# Shaping a minibinder against the UPF0301 protein CMQ75_01420

The target was the UPF0301 protein CMQ75_01420, or possibly one domain of it.

Target sequence: MSEENFFVNKFLFFQEKNQNDYFYNALVYIFEHNKNGALGVVMNKIIPISEEKIFKSLNIKTAKDQKHILNGGPVDINKLFVIHNQAEEKESLCVEKGLNLTSSIDVLKSIGQGKFNDQYKLALGYCGWDAGQLDYEVSKNSWLILDIDPLVVFERDPKDLVKEISGQVGYDIDKIQNSEIITKH

Its binding site spread across strands, helices and loops, mixing hydrophobic patches with charged side chains. A 65-residue minibinder met this surface with a long N-terminal loop and two helices.

Starting binder: MARFYPHFPSERIFKNVVDIGEYFDEIEEEFAEEGNEEDLEAFRAWLEASKKYQEEQLLEYLKER

Folding the sequences together gives this model.
Amino acid sequence: MSEENFFVNKFLFFQEKNQNDYFYNALVYIFEHNKNGALGVVMNKIIPISEEKIFKSLNIKTAKDQKHILNGGPVDINKLFVIHNQAEEKESLCVEKGLNLTSSIDVLKSIGQGKFNDQYKLALGYCGWDAGQLDYEVSKNSWLILDIDPLVVFERDPKDLVKEISGQVGYDIDKIQNSEIITKH
Amino acid sequence: MARFYPHFPSERIFKNVVDIGEYFDEIEEEFAEEGNEEDLEAFRAWLEASKKYQEEQLLEYLKER
């Protein structure tokens, strides 16, 4: 066994039913997970800011009135990221057979000009875990681990992702209670 | 329970990061001018929830000192 038990390219669905928890009902995609920590983005929650307003703020011409952007998580909510499925030479974190993450003004300009011909989503903020912290939270059953084709994030509205993934796995992931199923590939 | 005092790992990965924080007041004003009360309230709630989360994480961190 040569691979470490890391959850890159997995969805993690928060299991705690406390509606006051920040991560209540959060579906997080993991872009990075190693001995130094983890980085993810919430995929199923939005901010009521349209892509049009974002591009207007950045002085980038674009098509008008696009969909809402993702509420990517509570860290650095002022920082803008692009989730996409196209290899990006410039400073993208690329997940093998997964999604890519960047914060490139050049990519944003390409999107605004209609020159970005692949699938994308915009997000403000992200999720971060210090070394060992995500591993610990998983060991305490705080997260349901889901091995789902990540392109689903481009094919469904964020608010429908939990329902879609539930359909693919064959049970309602948001209704699992207590020491139940920990899905691990 | 992603309990951590945030350090920004994105500079470890990304040389440059697009920051739109300076435009949040302008965005808020646009919602108000459009009369979009539902989106305005949701925008403010998002900012407040994010601020509250960061303050709570900072307070937990300082208690360990």

All structures and outcomes here were computed, and none was confirmed by experiment. Each step altered the parent, meaning the best binder so far, and substitutions were carried forward only if the variant outperformed it.

## The long loop and the first helix

The first step combined Asp19→Leu, late in the loop, with Tyr23→Leu in the first helix. The predicted interface was plausibly less stable. Binder Asp19 had hydrogen-bonded to target Asn78, whereas leucine, whose side chain cannot make such a bond, lay against target Lys79. Position 23 kept its contact with target Ser57. Losing the polar bond may have been the cost, although the two substitutions were not separated.

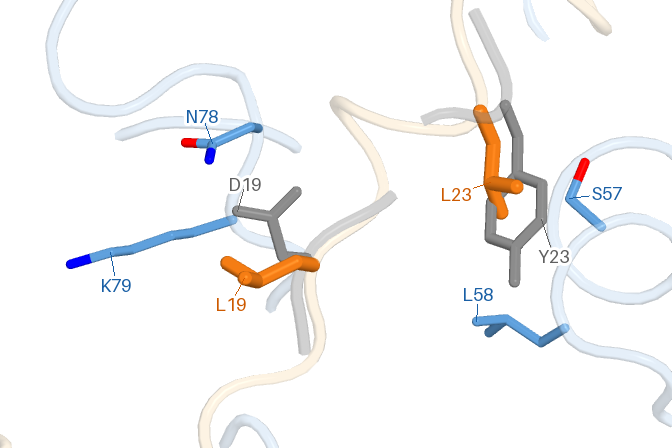
Asp19→Leu and Tyr23→Leu, with old side chains in gray, new ones in orange, and target Ser57, Leu58, Asn78 and Lys79 in blue. The close-ups each come from a single predicted structure, whose polar contacts are dashed; only those that persist from model to model count as bonds in the text.

With Phe8→Tyr in the loop and Phe24→Leu in the first helix, predicted binding was essentially unaffected. Binder Phe8 had rested against target Phe81 and Tyr126, while Tyr8 made a backbone hydrogen bond to the latter. Binder Phe24 had covered target Asn78 and Leu124, but the smaller leucine only grazed target Ile49 and Asn78. Gains, including a contact between binder Trp46 and target Ile49, perhaps balanced the losses.

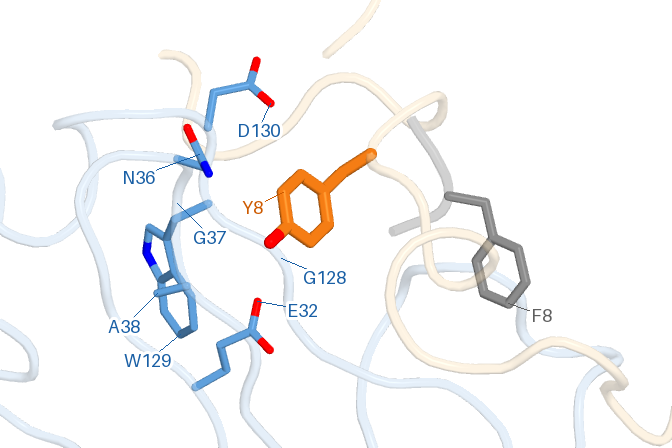
Phe8→Tyr near target Glu32, Asn36, Gly128 and Trp129.

The variant carrying Ile20→Trp in the loop and Asp39→Glu in the second helix was predicted to perform worse than the parent. Binder Ile20 had sat among target Leu58, Leu80 and Leu124. Tryptophan kept the backbone bond to target Asn78 and reached target Ile49, Ile54 and Ser57, but left Leu80. Binder Phe14 and Val18 also lost contacts, suggesting that the bulky ring displaced the loop. Binder Glu39 may have contributed too, since it only brushed target Pro48, where aspartate had packed.

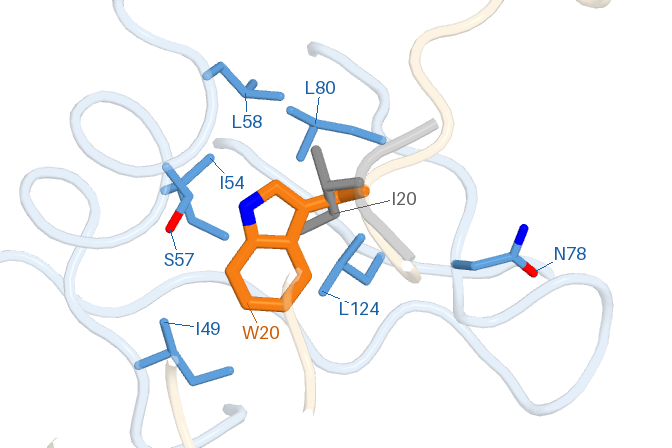
Ile20→Trp among target Ile49, Ile54, Leu58, Leu80 and Leu124.

After Ser10→Ala and Val17→Met, both in the loop, the binder likely bound tighter in the model. Binder Ser10 had touched target Phe81, whereas Ala10 settled against target Tyr126 and hydrogen-bonded to it through its backbone. Binder Met17 retained valine's contacts with target Lys79 and Ser103 and extended to Phe81. Methionine is long and flexible and fits well against aromatic rings, but either substitution could have supplied the gain. Both entered the new parent.

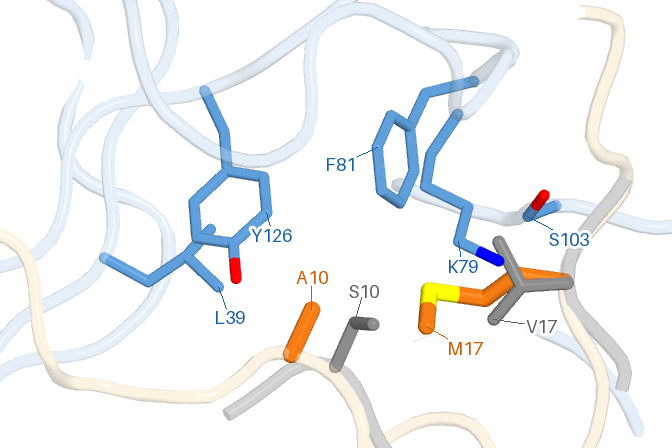
Ser10→Ala and Val17→Met beside target Lys79, Phe81, Ser103 and Tyr126.

## The second helix near target Pro74

The modelled interface after Tyr53→Phe, in the second helix, was plausibly as stable as before. Either ring nestled against target Tyr22, Phe23 and Pro74. Because the two residues differ only by a hydroxyl, the ring appeared to do the work here. The parent kept tyrosine.

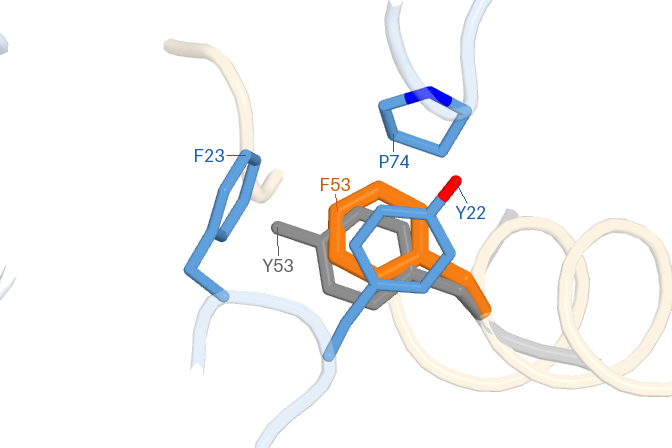
Tyr53→Phe against target Tyr22, Phe23 and Pro74.

With Gln54→Met, one residue along, predicted binding improved. Glutamine had hydrogen-bonded to the backbone of target Pro74. Methionine gave up that bond and lay against target Pro74 and Val75, while binder Met1 and Phe4 picked up contacts elsewhere. A hydrogen bond must compete with water, so covering these nonpolar residues was probably worth more. Met54 joined Ala10 and Met17 in the parent.

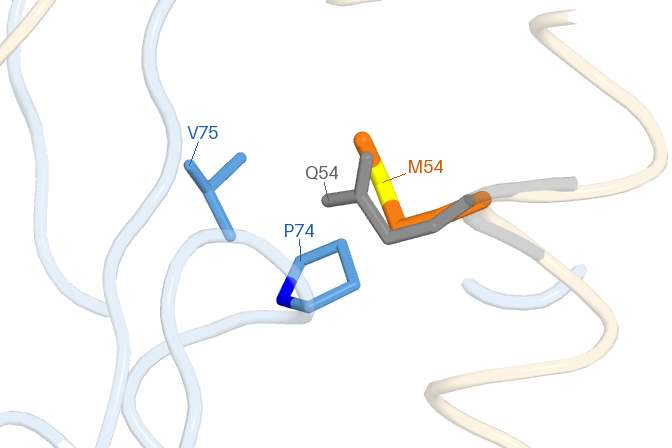
Gln54→Met beside target Pro74 and Val75.

## The loop's contact surface and the face of the first helix

The variant with Ala10→Leu in the loop and Phe31→Tyr in the first helix fared worse than the parent in the prediction. Binder Leu10 touched target Leu39, Phe81 and Tyr126 but lacked alanine's backbone bond to Tyr126. Binder Tyr31 stayed against target Lys53 and added a hydrogen bond to the backbone of target Pro48. The larger leucine may have pushed the loop out of position, though the tyrosine could not be ruled out.

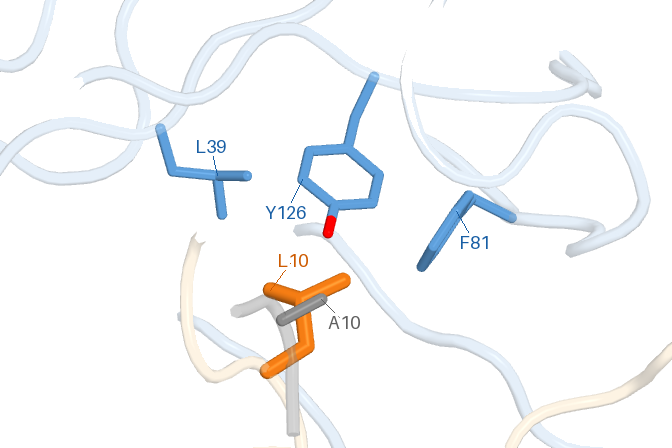
Ala10→Leu among target Leu39, Phe81 and Tyr126.

After Arg3→Leu near the N-terminus and Glu34→Arg in the first helix, the binder was expected to bind much as before. Binder Arg3 had formed a salt bridge with target Glu137, as had binder Glu34 with target Lys53. Neither replacement held a lasting contact. These charge pairs perhaps contributed little, as is common for salt bridges exposed to water, or new packing by binder Phe8, Ile27 and Phe31 compensated. Neither substitution was kept.

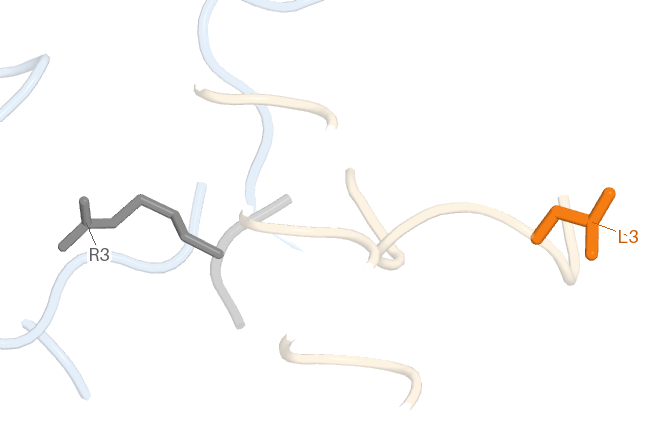
Arg3→Leu, with the old binder superimposed on the new pose and no target residue near enough to show.

Following Met17→Phe in the loop, the computed interface was plausibly just as stable. Phenylalanine maintained contact with target Lys79 and Phe81 but not Ser103. Target Lys79 also exchanged its salt bridge with binder Asp19 for one with binder Glu11. The position seemed to accept either large hydrophobic side chain, and methionine stayed.

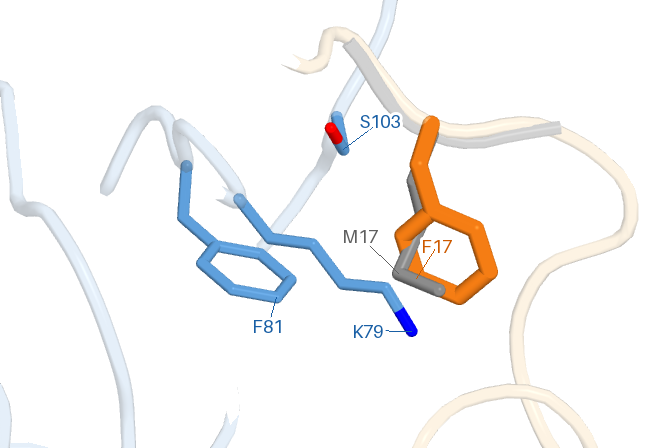
Met17→Phe beside target Lys79, Phe81 and Ser103.

With Phe24→Gln in the first helix, predicted binding suffered severely. The ring had covered target Asn78 and Leu124, whereas glutamine scarcely reached Asn78. Binder Asp19 lost its hydrogen bond to that asparagine, and binder Ile20 left target Leu58. Yet the earlier Leu24 variant had shed these contacts too without a net penalty, so they did not explain the drop by themselves. More likely, the position needed a nonpolar side chain and accommodated a polar amide poorly.

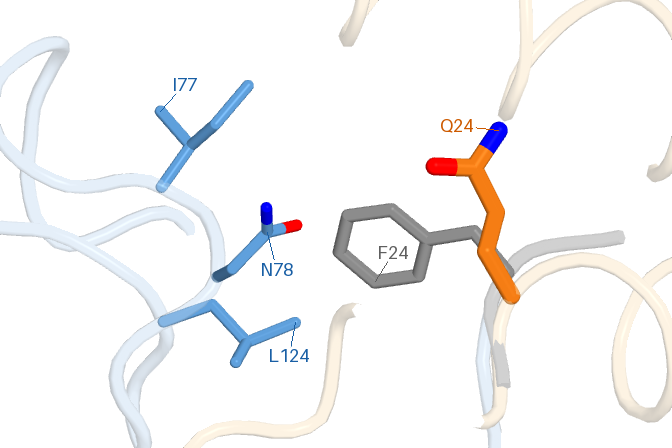
Phe24→Gln near target Ile77, Asn78 and Leu124.

Against the target, the loop variant with Ile13→Asp and Phe14→Tyr was computed to perform worse than the parent. Binder Ile13 had touched target Glu32 and Leu93, and binder Phe14 had fitted among target Phe81, Leu93, Leu101 and Thr102. Aspartate found no stable partner, and tyrosine merely skimmed target Lys79. Repulsion from the target's glutamate, the cost of burying a hydroxyl, or both could have lifted this segment from its largely hydrophobic patch.

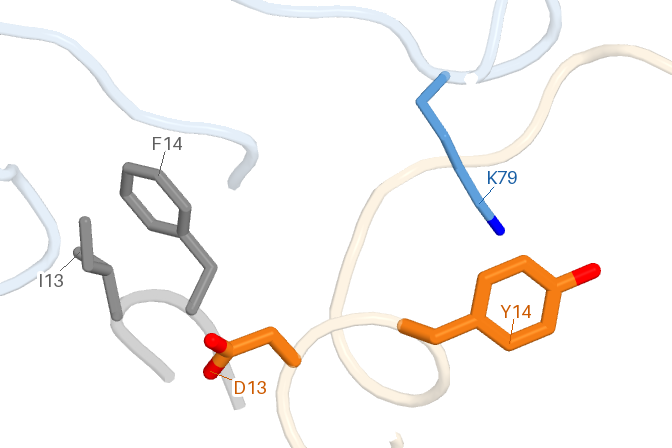
Ile13→Asp and Phe14→Tyr near target Lys79, with the old binder superimposed on the new pose.

After Ala10→Ser and Met17→Val, the modelled binder likely bound more loosely. This step restored the two original loop residues while retaining Met54. Binder Ser10 hydrogen-bonded to target Lys79 but lacked the backbone bond to target Tyr126, and the shorter Val17 no longer reached target Phe81. The reversal supported the value of Ala10 and Met17 as a pair, still without separating them.

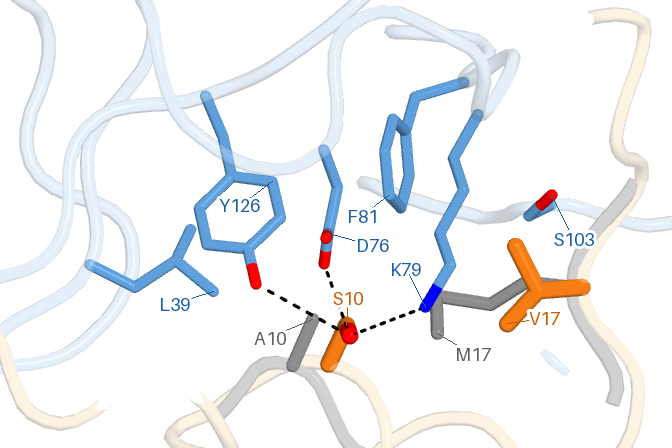
Ala10→Ser and Met17→Val beside target Lys79, Phe81, Ser103 and Tyr126.

The predicted interface after Tyr23→Asn, in the first helix, was plausibly as stable as the parent's. Asparagine still leaned on target Ser57 and added a hydrogen bond to its backbone, while binder Val18 and Ile20 lost some packing. An aromatic ring therefore seemed unnecessary here, but with no gain the parent kept tyrosine.

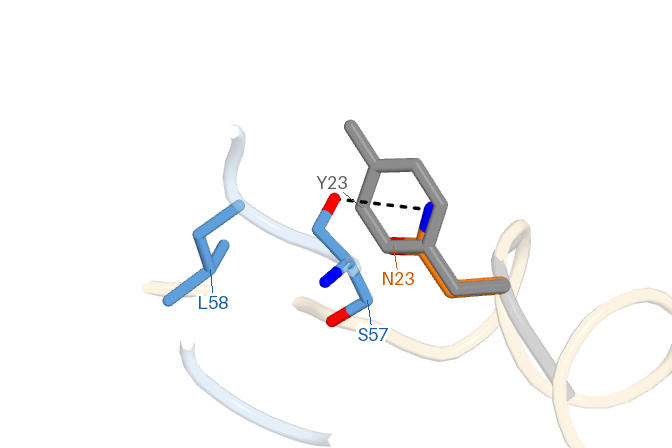
Tyr23→Asn next to target Ser57 and Leu58.

With Pro9→Leu and Met17→Asp, both in the loop, computed binding suffered. Binder Asp17 formed a salt bridge with target Lys79 but abandoned target Phe81 and Ser103. Binder Pro9 had lightly touched target Tyr126, and leucine made no persistent contact. The charge pair was perhaps a poor exchange for hydrophobic packing, although removing a rigid proline could also have loosened the loop.

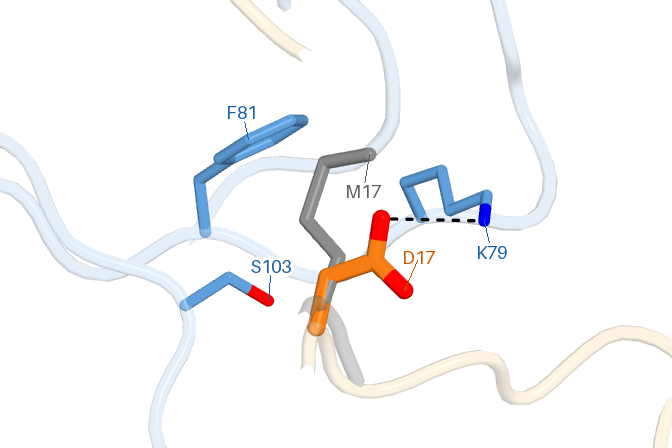
Met17→Asp beside target Lys79, Phe81 and Ser103.

## The second helix and the N-terminal segment

The Ser50→Phe variant, altered in the second helix, was predicted to do worse than the parent. Serine had sat against target Ile77, and phenylalanine reached target Pro74 as well. However, binder Tyr53 lost target Phe23, and binder Phe8 lost its backbone bond to target Gly128. The ring may have crowded a close-fitting region, gaining a local contact at the expense of others.

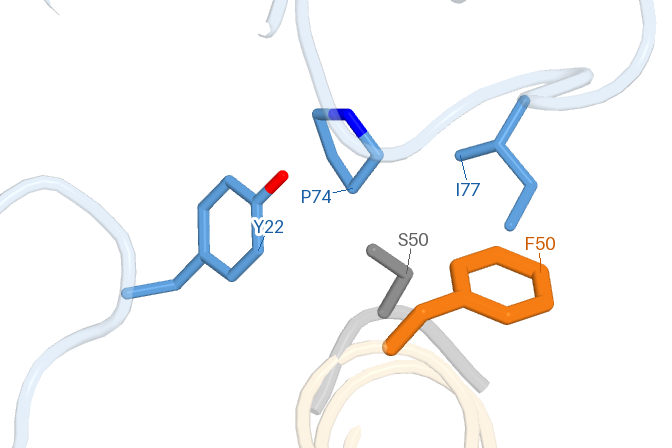
Ser50→Phe near target Tyr22, Pro74 and Ile77.

After Ala49→Pro in the same helix, the binder likely held more loosely, according to the prediction. Alanine had only grazed target Tyr22, so little was lost directly when proline made no lasting contact. However, binder Phe4 came away from target Pro74, Val75 and Cys127. Proline lacks the backbone hydrogen needed for helical bonding, and a distorted helix might have unsettled the N-terminal segment.

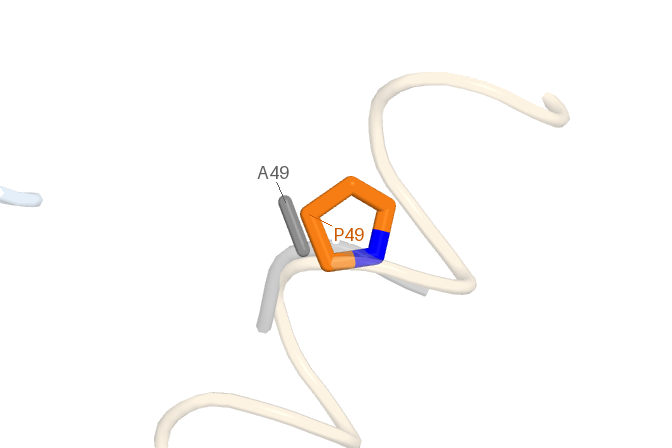
Ala49→Pro, with no target residue near enough to show.

With Phe4→Tyr in the loop and Ile27→Ser in the first helix, the modelled interface was plausibly less stable. Binder Phe4 had been surrounded by target Phe23, Pro74, Val75, Cys127, Gly128 and Trp129, whereas tyrosine rested only on target Asp130. That mostly nonpolar pocket may not have accommodated a hydroxyl. Binder Ser27 also lost isoleucine's light contacts with target Ile49, Lys53 and Ser57, so the cause remained uncertain.

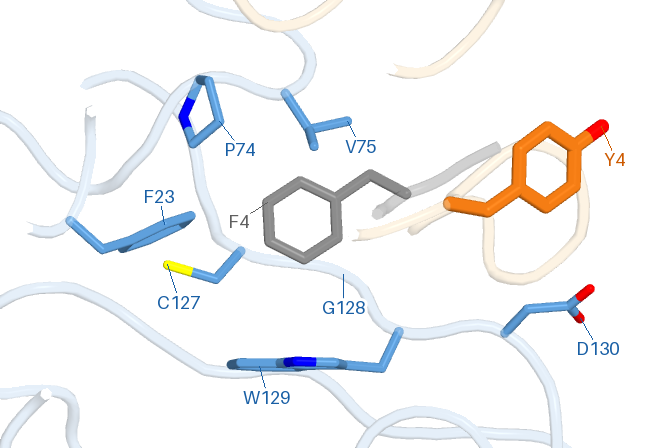
Phe4→Tyr near target Phe23, Pro74, Val75, Trp129 and Asp130.

## The whole interface

The best design carried Ser10→Ala, Val17→Met and Gln54→Met. It was predicted to bind better than the starting binder, and its interface was modelled with confidence.

Final binder: MARFYPHFPAERIFKNMVDIGEYFDEIEEEFAEEGNEEDLEAFRAWLEASKKYMEEQLLEYLKER

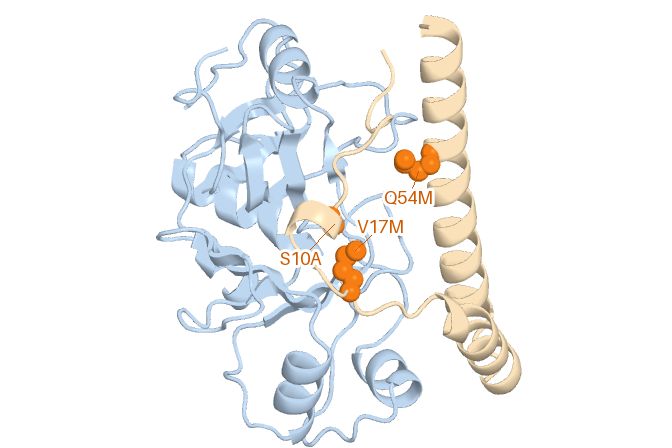
The final complex, with the target in pale blue, the binder in pale orange, and side chains that differ from the start as orange spheres.

The predictions favored a binder that covered the target's hydrophobic patches with well-fitted side chains. In the loop, binder Phe4, Ile13, Phe14 and Ile20 supplied much of this packing, although each was changed only alongside another residue. Binder Phe8, Ala10, Val18 and Ile20 made backbone hydrogen bonds. Binder Val18 and Trp46 also packed extensively but were never varied.

The preferred binder residues were methionine or phenylalanine at 17 paired with alanine at 10, a nonpolar side chain at 24, and methionine at 54. Either phenylalanine or tyrosine served at 53, while position 23 and the salt bridges at 3 and 34 tolerated change.

Above all, the predictions disfavored polar glutamine at binder position 24. They also argued against a bulky ring at 50 and proline at 49. Less certainly, because the substitutions came in pairs, they disfavored extra bulk at 10 and 20, added polarity at 4, 13, 14 and 17, and leucine in place of the hydrogen-bonding Asp19.